Biochemist: At this site on the RNA polymerase sigma factor SigS, from Bacillota, one aspartate meets both CDR2 and CDR3 of a nanobody.

The target is: MNDNVAICDEELLKRIKNGDSSAEELLINGYLNTVRVCTRPFFLMGGDNEDLIQEGLLGLLSAIRNYDSSKEVAFYPYAVRCIKNNLISAVKTYSRKKHQPLNDGVSLEYILSEESKPNVQQEARSFRRIPEDLILARESEEEFYSTISRHLSDYENEILVLYLDGFSYASIAETLGKQIKSIDNAVQRIRRKLARQFQP

The starting binder is: EVQLVESGGGLVQPGGSLTLSCAASGFTFDYYLMAWYRQAPGKKRELVAGIVTAGVPFYMDSVKGRFTISRDNAKNSVYLQMNSLRAEDTAVYYCAAILRGNPDVSYWGQGTLVTVSS

Structure prediction before any mutation:
């Protein structure tokens, strides 16, 4: 018995065009893991997870709104492109802002003002060191892995392989016979190592 | 009309070798992690080996060093080379496709029986 269904996305997209808001919610929920996978290289390179997920979700919404089934491209690869493009656009926006000096240009008086706090620090940190051109294409994903794996231990690379393909921390821990805390600690070590290697 | 079709199972003596193949159709192969699972009599289905979308393999400890997984995206195929086979490797072997980022297997093959017996 074959329960494989290759075109569930297409049916939900038809229902969405006919005004079915519960079909939109189903499609979005079905792509939450895809959004998370797309953000993971950015998170490893120093992005903020909350910001990345939000930008990725905006990219997914754009894909849903603009998808044209007549162009013979499946929704999944189209959605991935839209998600990645949104993430890269966010990085480029923060990179432009980052060219302004942060130390003297963002005063301690502004940071200490209760009226103007959280966005400045978040803006200053989230995306400024990500090699955005390396993340966009499938070949760039392989090059990204090849580039960063040289700087990591064997254990960190076992985790990296599974992490970049979307495994949860629990699934990685189970696969490798480790505790979830060990996986989280390793991901944070990877982030720190990459920050040192790829800081300007 | 997604299909995963396994082949290459059979009877083999301990210490022997087999190559399993899985031919995929009906979906965009490159976007899927491919994996081999097995189910021995009376046991639950367990992961054996996988190969992520970037082409990097991973293995469960029980088969590491003995089994090699590979994929050929041009042929929409995944392979499992099994060497130094043991009686405990006797199982039905299933090809599986997992869409990148999904927690669950998207598609299963029908299975191919491997029997390791003197």
């Amino acid at each position: 018995m074959n329960d494989n269904v290759a075109i569930c996305d297409e049916e939900l997209l038809k229902r969405i065009k006919n005004g079915d808001s519960s079909a939109e919610e189903l499609l979005i929920n079905g792509y939450l893991n895809t959004v998370r996978v797309c953000t993971r290289p950015f998170f490893l390179m120093g992005g903020d997870n909350e910001d990345l997920i939000q930008e990725g979700l905006l990219g997914l919404l754009s894909a849903i709104r603009n998808y044209d089934s007549s162009k013979e491209v499946a929704f999944y690869p189209y959605a991935v492109r839209c998600i990645k493009n949104n993430l890269i656009s966010a990085v480029k926006t923060y990179s432009r802002k980052k060219h302004q000096p942060l130390n003297d240009g963002v005063s301690l008086e502004y940071i200490l003002s209760e009226e103007s706090k959280p966005n400045v620090q978040q803006e200053a940190r989230s995306f400024r060191r990500i090699p955005e051109d390396l993340i966009l294409a499938r070949e760039s994903e392989e090059e990204f892995y090849s580039t960063i794996s040289r700087h990591l231990s064997d254990y960190e690379n076992e985790i990296l392989v599974l992490y970049l393909d979307g495994f949860s921390y629990a699934s990685i821990a189970e696969t490798l016979g480790k505790q979830i805390k060990s996986i989280d600690n390793a991901v944070q070590r990877i982030r720190r190592k990459l920050a040192r290697q790829f800081q300007p | 009309e997604v299909q995963l079709v396994e082949s290459g199972g059979g009877l083999v003596q301990p210490g022997g070798s087999l190559t399993l193949s899985c031919a995929a159709s009906g979906f965009t192969f490159d976007y899927y992690l491919m994996a081999w699972y097995r189910q021995a009599p009376g046991k639950k289905r367990e992961l054996v080996a996988g190969i992520v979308t970037a082409g990097v393999p991973f293995y469960m400890d029980s088969v590491k060093g003995r089994f090699t997984i590979s994929r050929d995206n041009a042929k929409n195929s995944v392979y499992l080379q099994m060497n130094s086979l043991r009686a405990e490797d006797t199982a039905v072997y299933y090809c599986a496709a997992i869409l990148r980022g999904n927690p669950d297997v998207s598609y299963w093959g029908q299975g191919t029986l491997v029997t390791v017996s003197s």

Structural biologist: That is the target's D165, numbering each chain sequentially rather than by an antibody scheme. All structures and binding outcomes here are computed predictions, not measurements. Each step edits the working design, the best binder so far, and is compared with it.

Biochemist: Are V56I and P103N together likely to strengthen binding?

Structural biologist: Yes, the prediction improves, and both enter the working design. In CDR2, I56 rests against target Y145 and V161, as valine did. In CDR3, P103 only grazed target N33, whereas N103 hydrogen-bonds to target S171 and the S168 backbone. The pose also shifts, and neither edit can take sole credit.

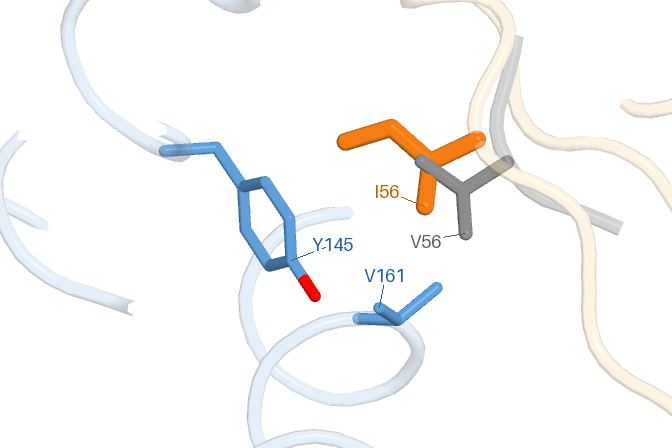
V56I beside target Y145 and V161, with the old side chain gray, the new one orange and target residues blue. Here and below, any dashes link polar atoms that lie close in one sampled model; the text follows the consensus of the predictions, so the two can differ.

Biochemist: Is binding lost with N103L?

Structural biologist: Yes, predicted binding declines sharply, with no reliable pose. Leucine's side chain cannot hydrogen-bond to target S168 or S171, which may be why.

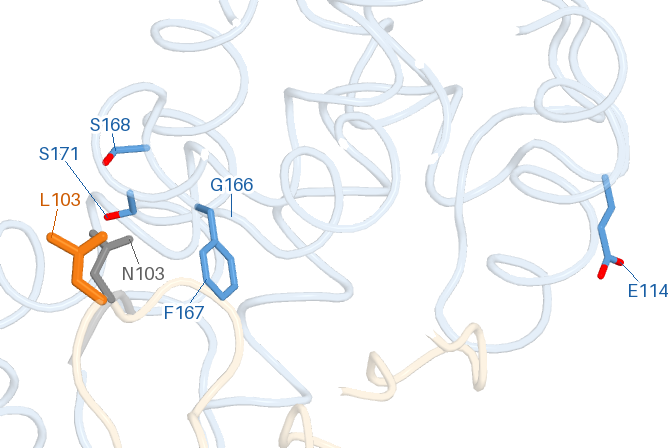
N103L near target F167, S168 and S171.

Biochemist: Assume V52H is introduced. Is binding predicted to drop?

Structural biologist: Yes, it's predicted to drop steeply. V52 in CDR2 sits against target V161 and D165, while the variant finds no convincing placement. Histidine may be too bulky there.

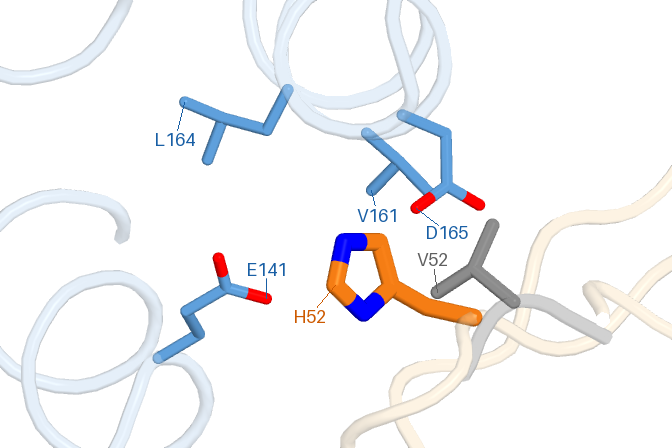
V52H near target V161, L164 and D165.

Biochemist: Does N102A improve or worsen binding?

Structural biologist: It worsens predicted binding, and the pose becomes uncertain. N102 in CDR3 only brushes target N33, so its contacts don't explain the loss.

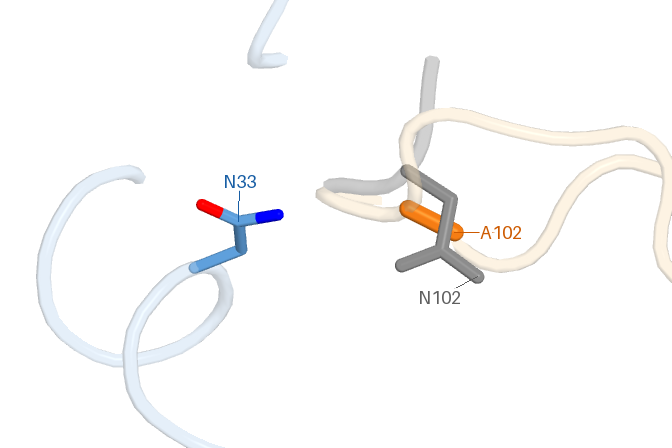
N102A beside target N33.

Biochemist: Is binding preserved in the V52Q variant?

Structural biologist: No, it's predicted to be greatly reduced, without a dependable pose. Longer, polar glutamine presumably cannot copy valine's compact fit against target V161 and D165.

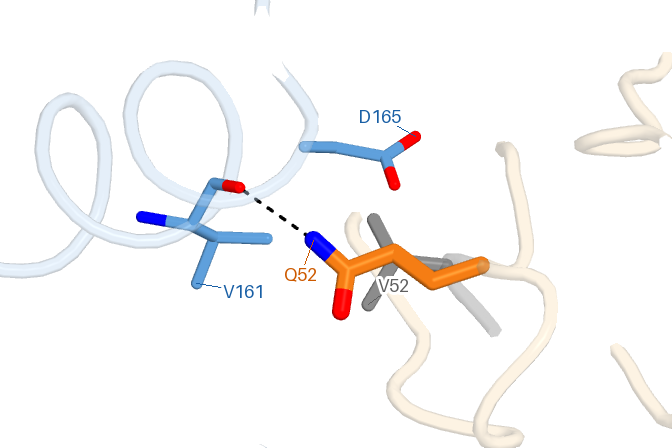
V52Q beside target V161 and D165.

Biochemist: Say we engineer in Y31R and R100S. Gain, loss, or no real change?

Structural biologist: A large predicted loss, with no credible pose. Y31 in CDR1 lay against target Y76 and P77. R100 in CDR3 touched target V37, formed salt bridges with E141 and D165, and hydrogen-bonded to the L164 backbone. Losing either the ring or those bridges could be responsible.

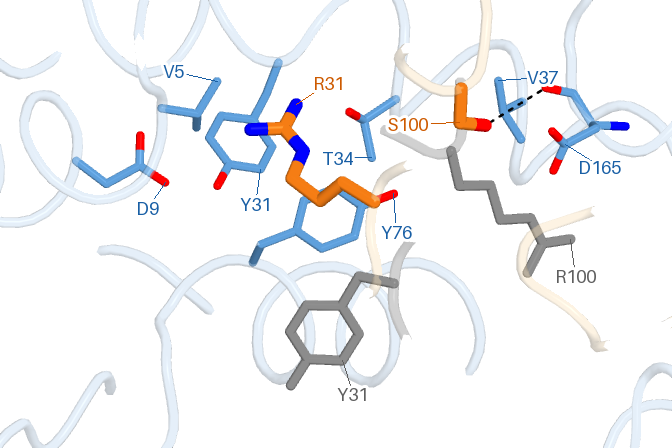
Y31R and R100S with target V37, Y76 and D165.

Biochemist: Is F58D likely to strengthen binding?

Structural biologist: No, it's expected to weaken it severely, and the binder's placement becomes unclear. F58 in CDR2 covers target L162. Aspartate probably suits that hydrophobic surface poorly, especially near target E158.

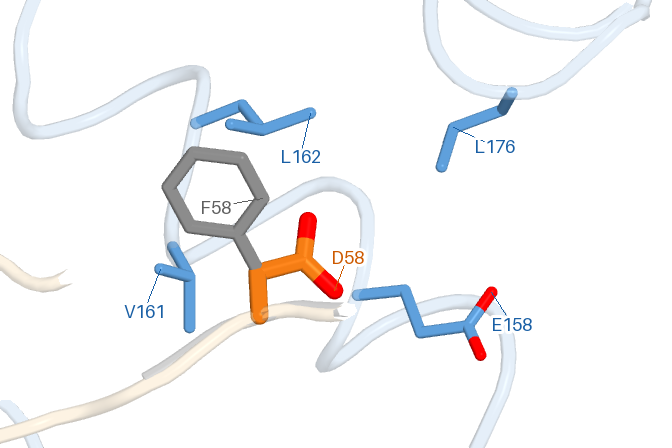
F58D laid onto the earlier design's pose, near target E158, V161 and L162.

Biochemist: Is binding lost with A54E?

Structural biologist: Yes, modelled binding falls a long way, and no clear pose emerges. A54 in CDR2 just reaches target E141 and E142, which would plausibly repel another carboxylate.

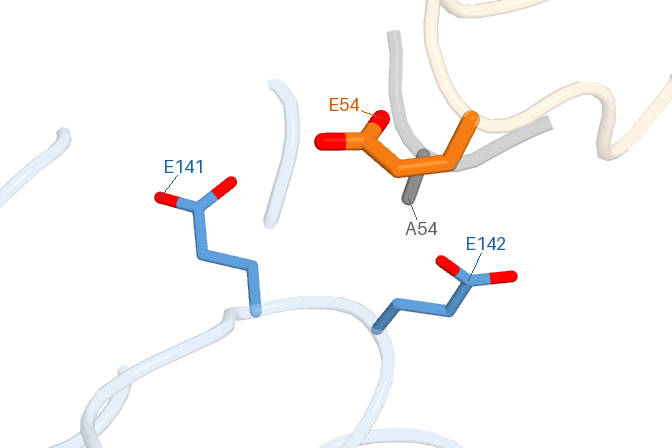
A54E beside target E141 and E142.

Biochemist: With G101E introduced, is binding predicted to drop?

Structural biologist: Yes, it's predicted to drop heavily, leaving the pose unresolved. The backbone of G101 in CDR3 hydrogen-bonds to target N33 and the D165 backbone. So close an approach probably leaves little room for a side chain, particularly an acidic one.

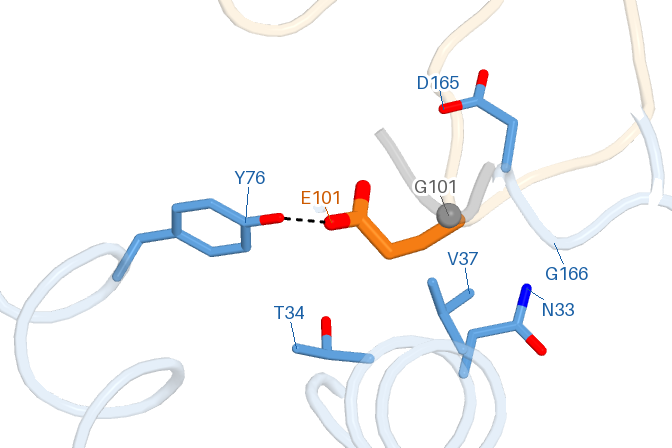
G101E among target N33, V37 and D165.

Biochemist: Can you tell me whether R100K improves or worsens binding?

Structural biologist: It improves predicted binding and joins the working design. Lysine still lies along target V37 and D165 and pairs with E141, but gives up the D165 salt bridge and L164 hydrogen bond. Meanwhile, binder A54 settles against target E141, and binder N103 against target S171. The slimmer cation may allow closer seating.

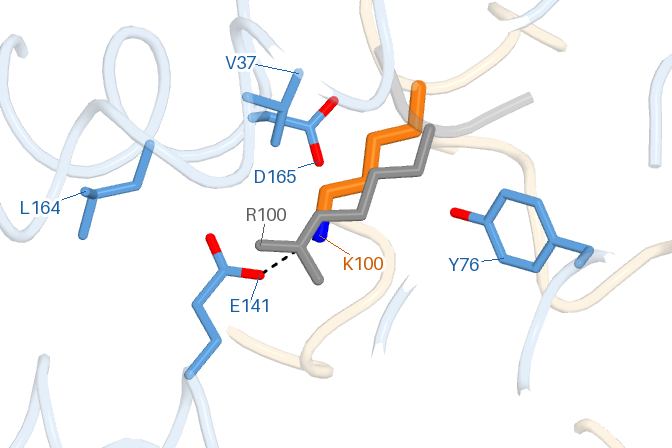
R100K among target V37, E141, L164 and D165.

Biochemist: Is binding preserved with A54F?

Structural biologist: Preserved and greatly improved, by prediction, so it's carried forward. Alanine leaned only on target E141; phenylalanine also reaches E142, Y145 and L164, and binder T53 gains a backbone hydrogen bond to target D165. The ring seems to fill spare space without glutamate's charge.

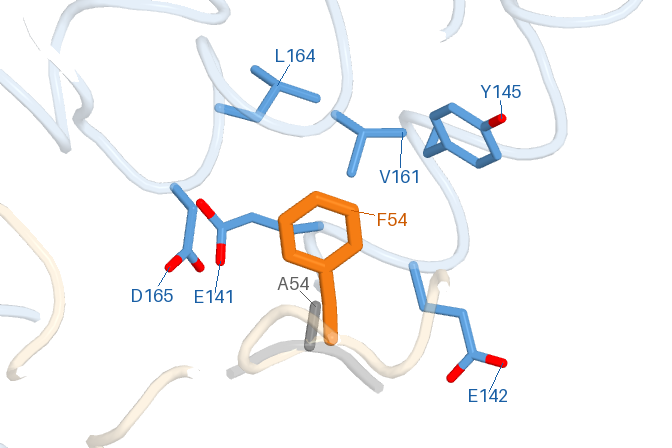
A54F among target E141, E142, Y145 and L164.

Biochemist: Say we add L33H and F54H. Gain, loss, or no real change?

Structural biologist: A large computed loss, with no trustworthy pose. L33 in CDR1 contacted target F167, and binder F54 lay between the target helices bearing Y145 and L164. Histidine may be too polar at either position, but the pair can't tell us which.

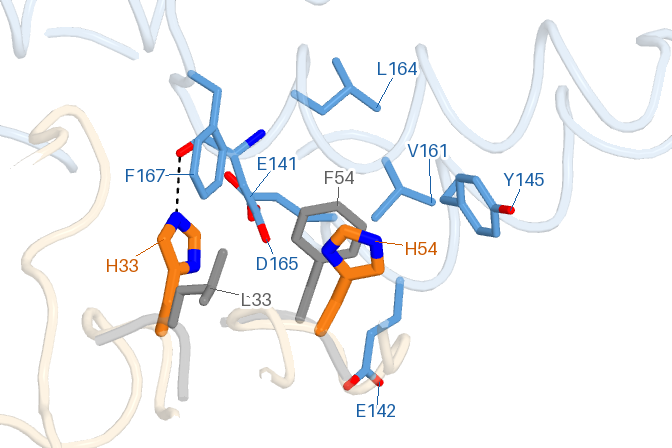
L33H and F54H with target Y145, L164, D165 and F167.

Biochemist: Is N103T likely to strengthen binding?

Structural biologist: No, it's predicted to weaken it. Threonine only skims target S168 and S171, apparently too short to make asparagine's hydrogen bonds. New contacts, binder Y31 with target P77 and binder L33 with target D165, don't compensate.

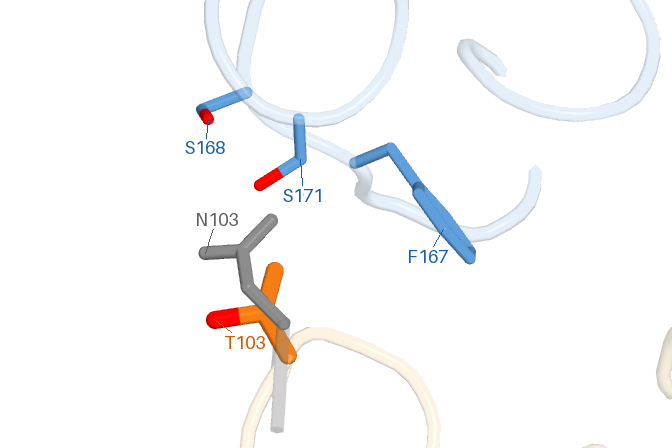
N103T near target F167, S168 and S171.

Biochemist: Is binding lost with I56T?

Structural biologist: Yes, predicted binding declines. Threonine still meets target Y145 and V161, and binder L33 gains contact with target D165, so lost partners don't explain it. A hydroxyl probably suits that hydrophobic patch less well.

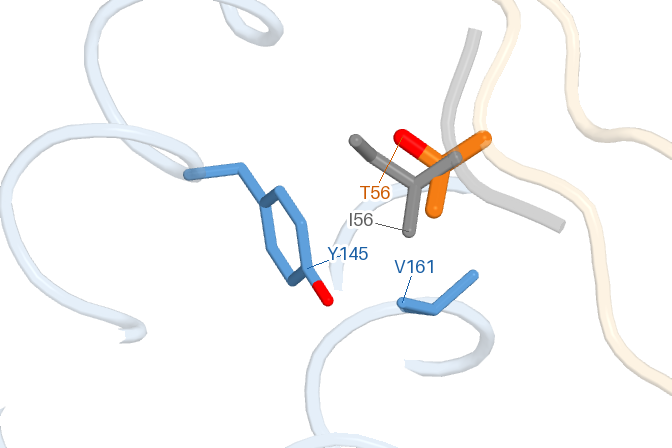
I56T beside target Y145 and V161.

Biochemist: Assume G101P is introduced. Is binding predicted to drop?

Structural biologist: Yes, the predicted drop is large. Proline presses against target N33, but glycine's backbone bond to D165 disappears, perhaps because proline has no amide hydrogen. Binder F54 gains contact with target D165, binder K100 switches its salt bridge from target E141 to D165, and binder N103 loses its bonds to target S168. As with glutamate, crowding may contribute.

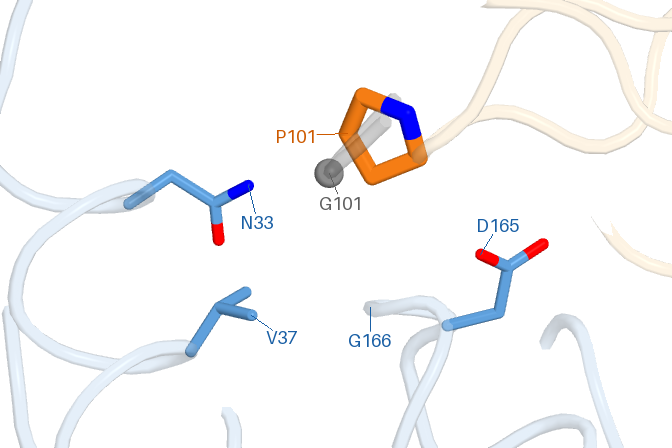
G101P among target N33, V37, D165 and G166.

Biochemist: Does V52Y improve or worsen binding?

Structural biologist: It worsens predicted binding greatly, with no settled pose. Like histidine and glutamine, tyrosine is larger and more polar than valine, suggesting a tight space against target V161 and D165.

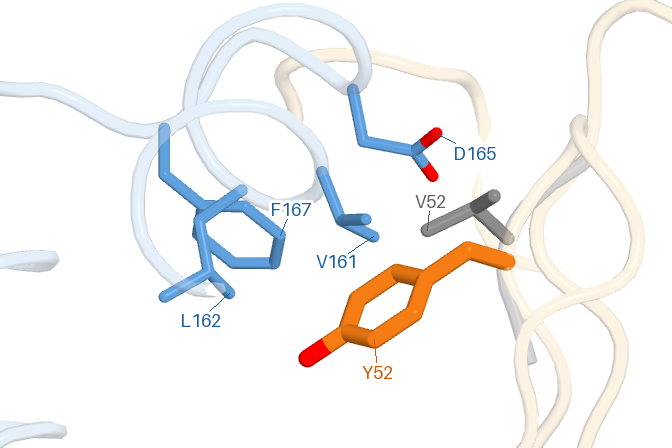
V52Y near target V161, L162, D165 and F167.

Biochemist: Is binding preserved in the L33A variant?

Structural biologist: Preserved and improved in the prediction, so the working design takes it. Leucine leaned on target F167, whereas alanine scarcely reaches F167 or D165. However, binder F58 and framework M60 now meet target T175, so trimming may let that face move closer.

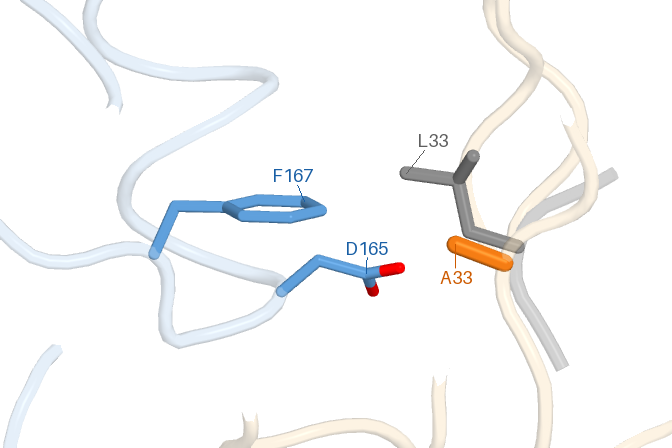
L33A beside target D165 and F167.

Biochemist: Say we engineer in I98P. Gain, loss, or no real change?

Structural biologist: A large predicted loss. I98 in CDR3 rests on target F167, while proline keeps no consistent contact. Binder N103 picks up target F167 but loses a hydrogen bond to S168, and binder K100 loses its bridge to target E141. Proline may distort the loop.

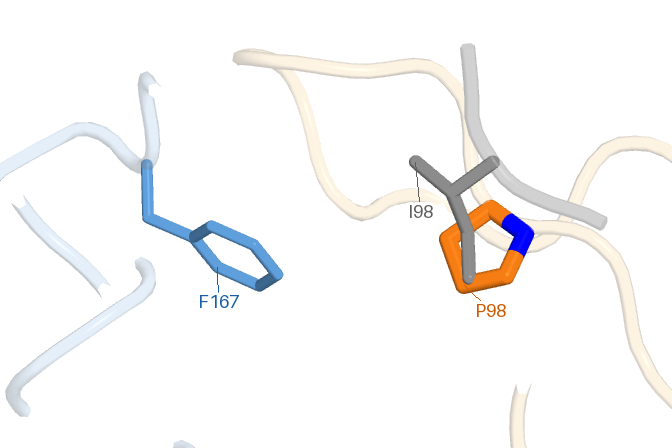
I98P beside target F167.

Biochemist: Which design comes out best overall?

Structural biologist: The one carrying L33A, A54F, V56I, R100K and P103N. It's predicted to bind far better than the start, with a confidently modelled interface.

Its sequence is: EVQLVESGGGLVQPGGSLTLSCAASGFTFDYYAMAWYRQAPGKKRELVAGIVTFGIPFYMDSVKGRFTISRDNAKNSVYLQMNSLRAEDTAVYYCAAILKGNNDVSYWGQGTLVTVSS

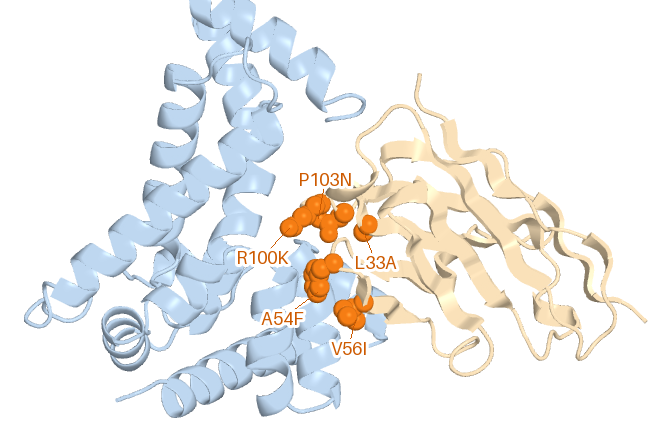
The final complex, with the target pale blue, the binder pale orange and side chains that differ from the start as orange spheres.

Biochemist: So what does this target want from a binder?

Structural biologist: The predictions favor a hydrophobic CDR2: compact V52 against target V161 and D165, aromatic F54 and aliphatic I56 against target Y145 and V161, and F58 over target L162. In CDR3 they favor I98 on target F167, lysine at 100 pairing with target E141, glycine at 101 for backbone bonding to target D165, and asparagines at 102 and 103 hydrogen-bonding to target N33, S168 and S171. In CDR1, small A33 is preferred to leucine.

Binder Y31 also lies on target Y76 and P77, binder T53 hydrogen-bonds to target D165, and binder K64 pairs with target E158, though no step isolates their contributions.

The predictions argue against larger, polar side chains at binder position 52, acids at 54, 58 or 101, threonine at 56, proline at 98 or 101, and giving up the amide at 102 or 103.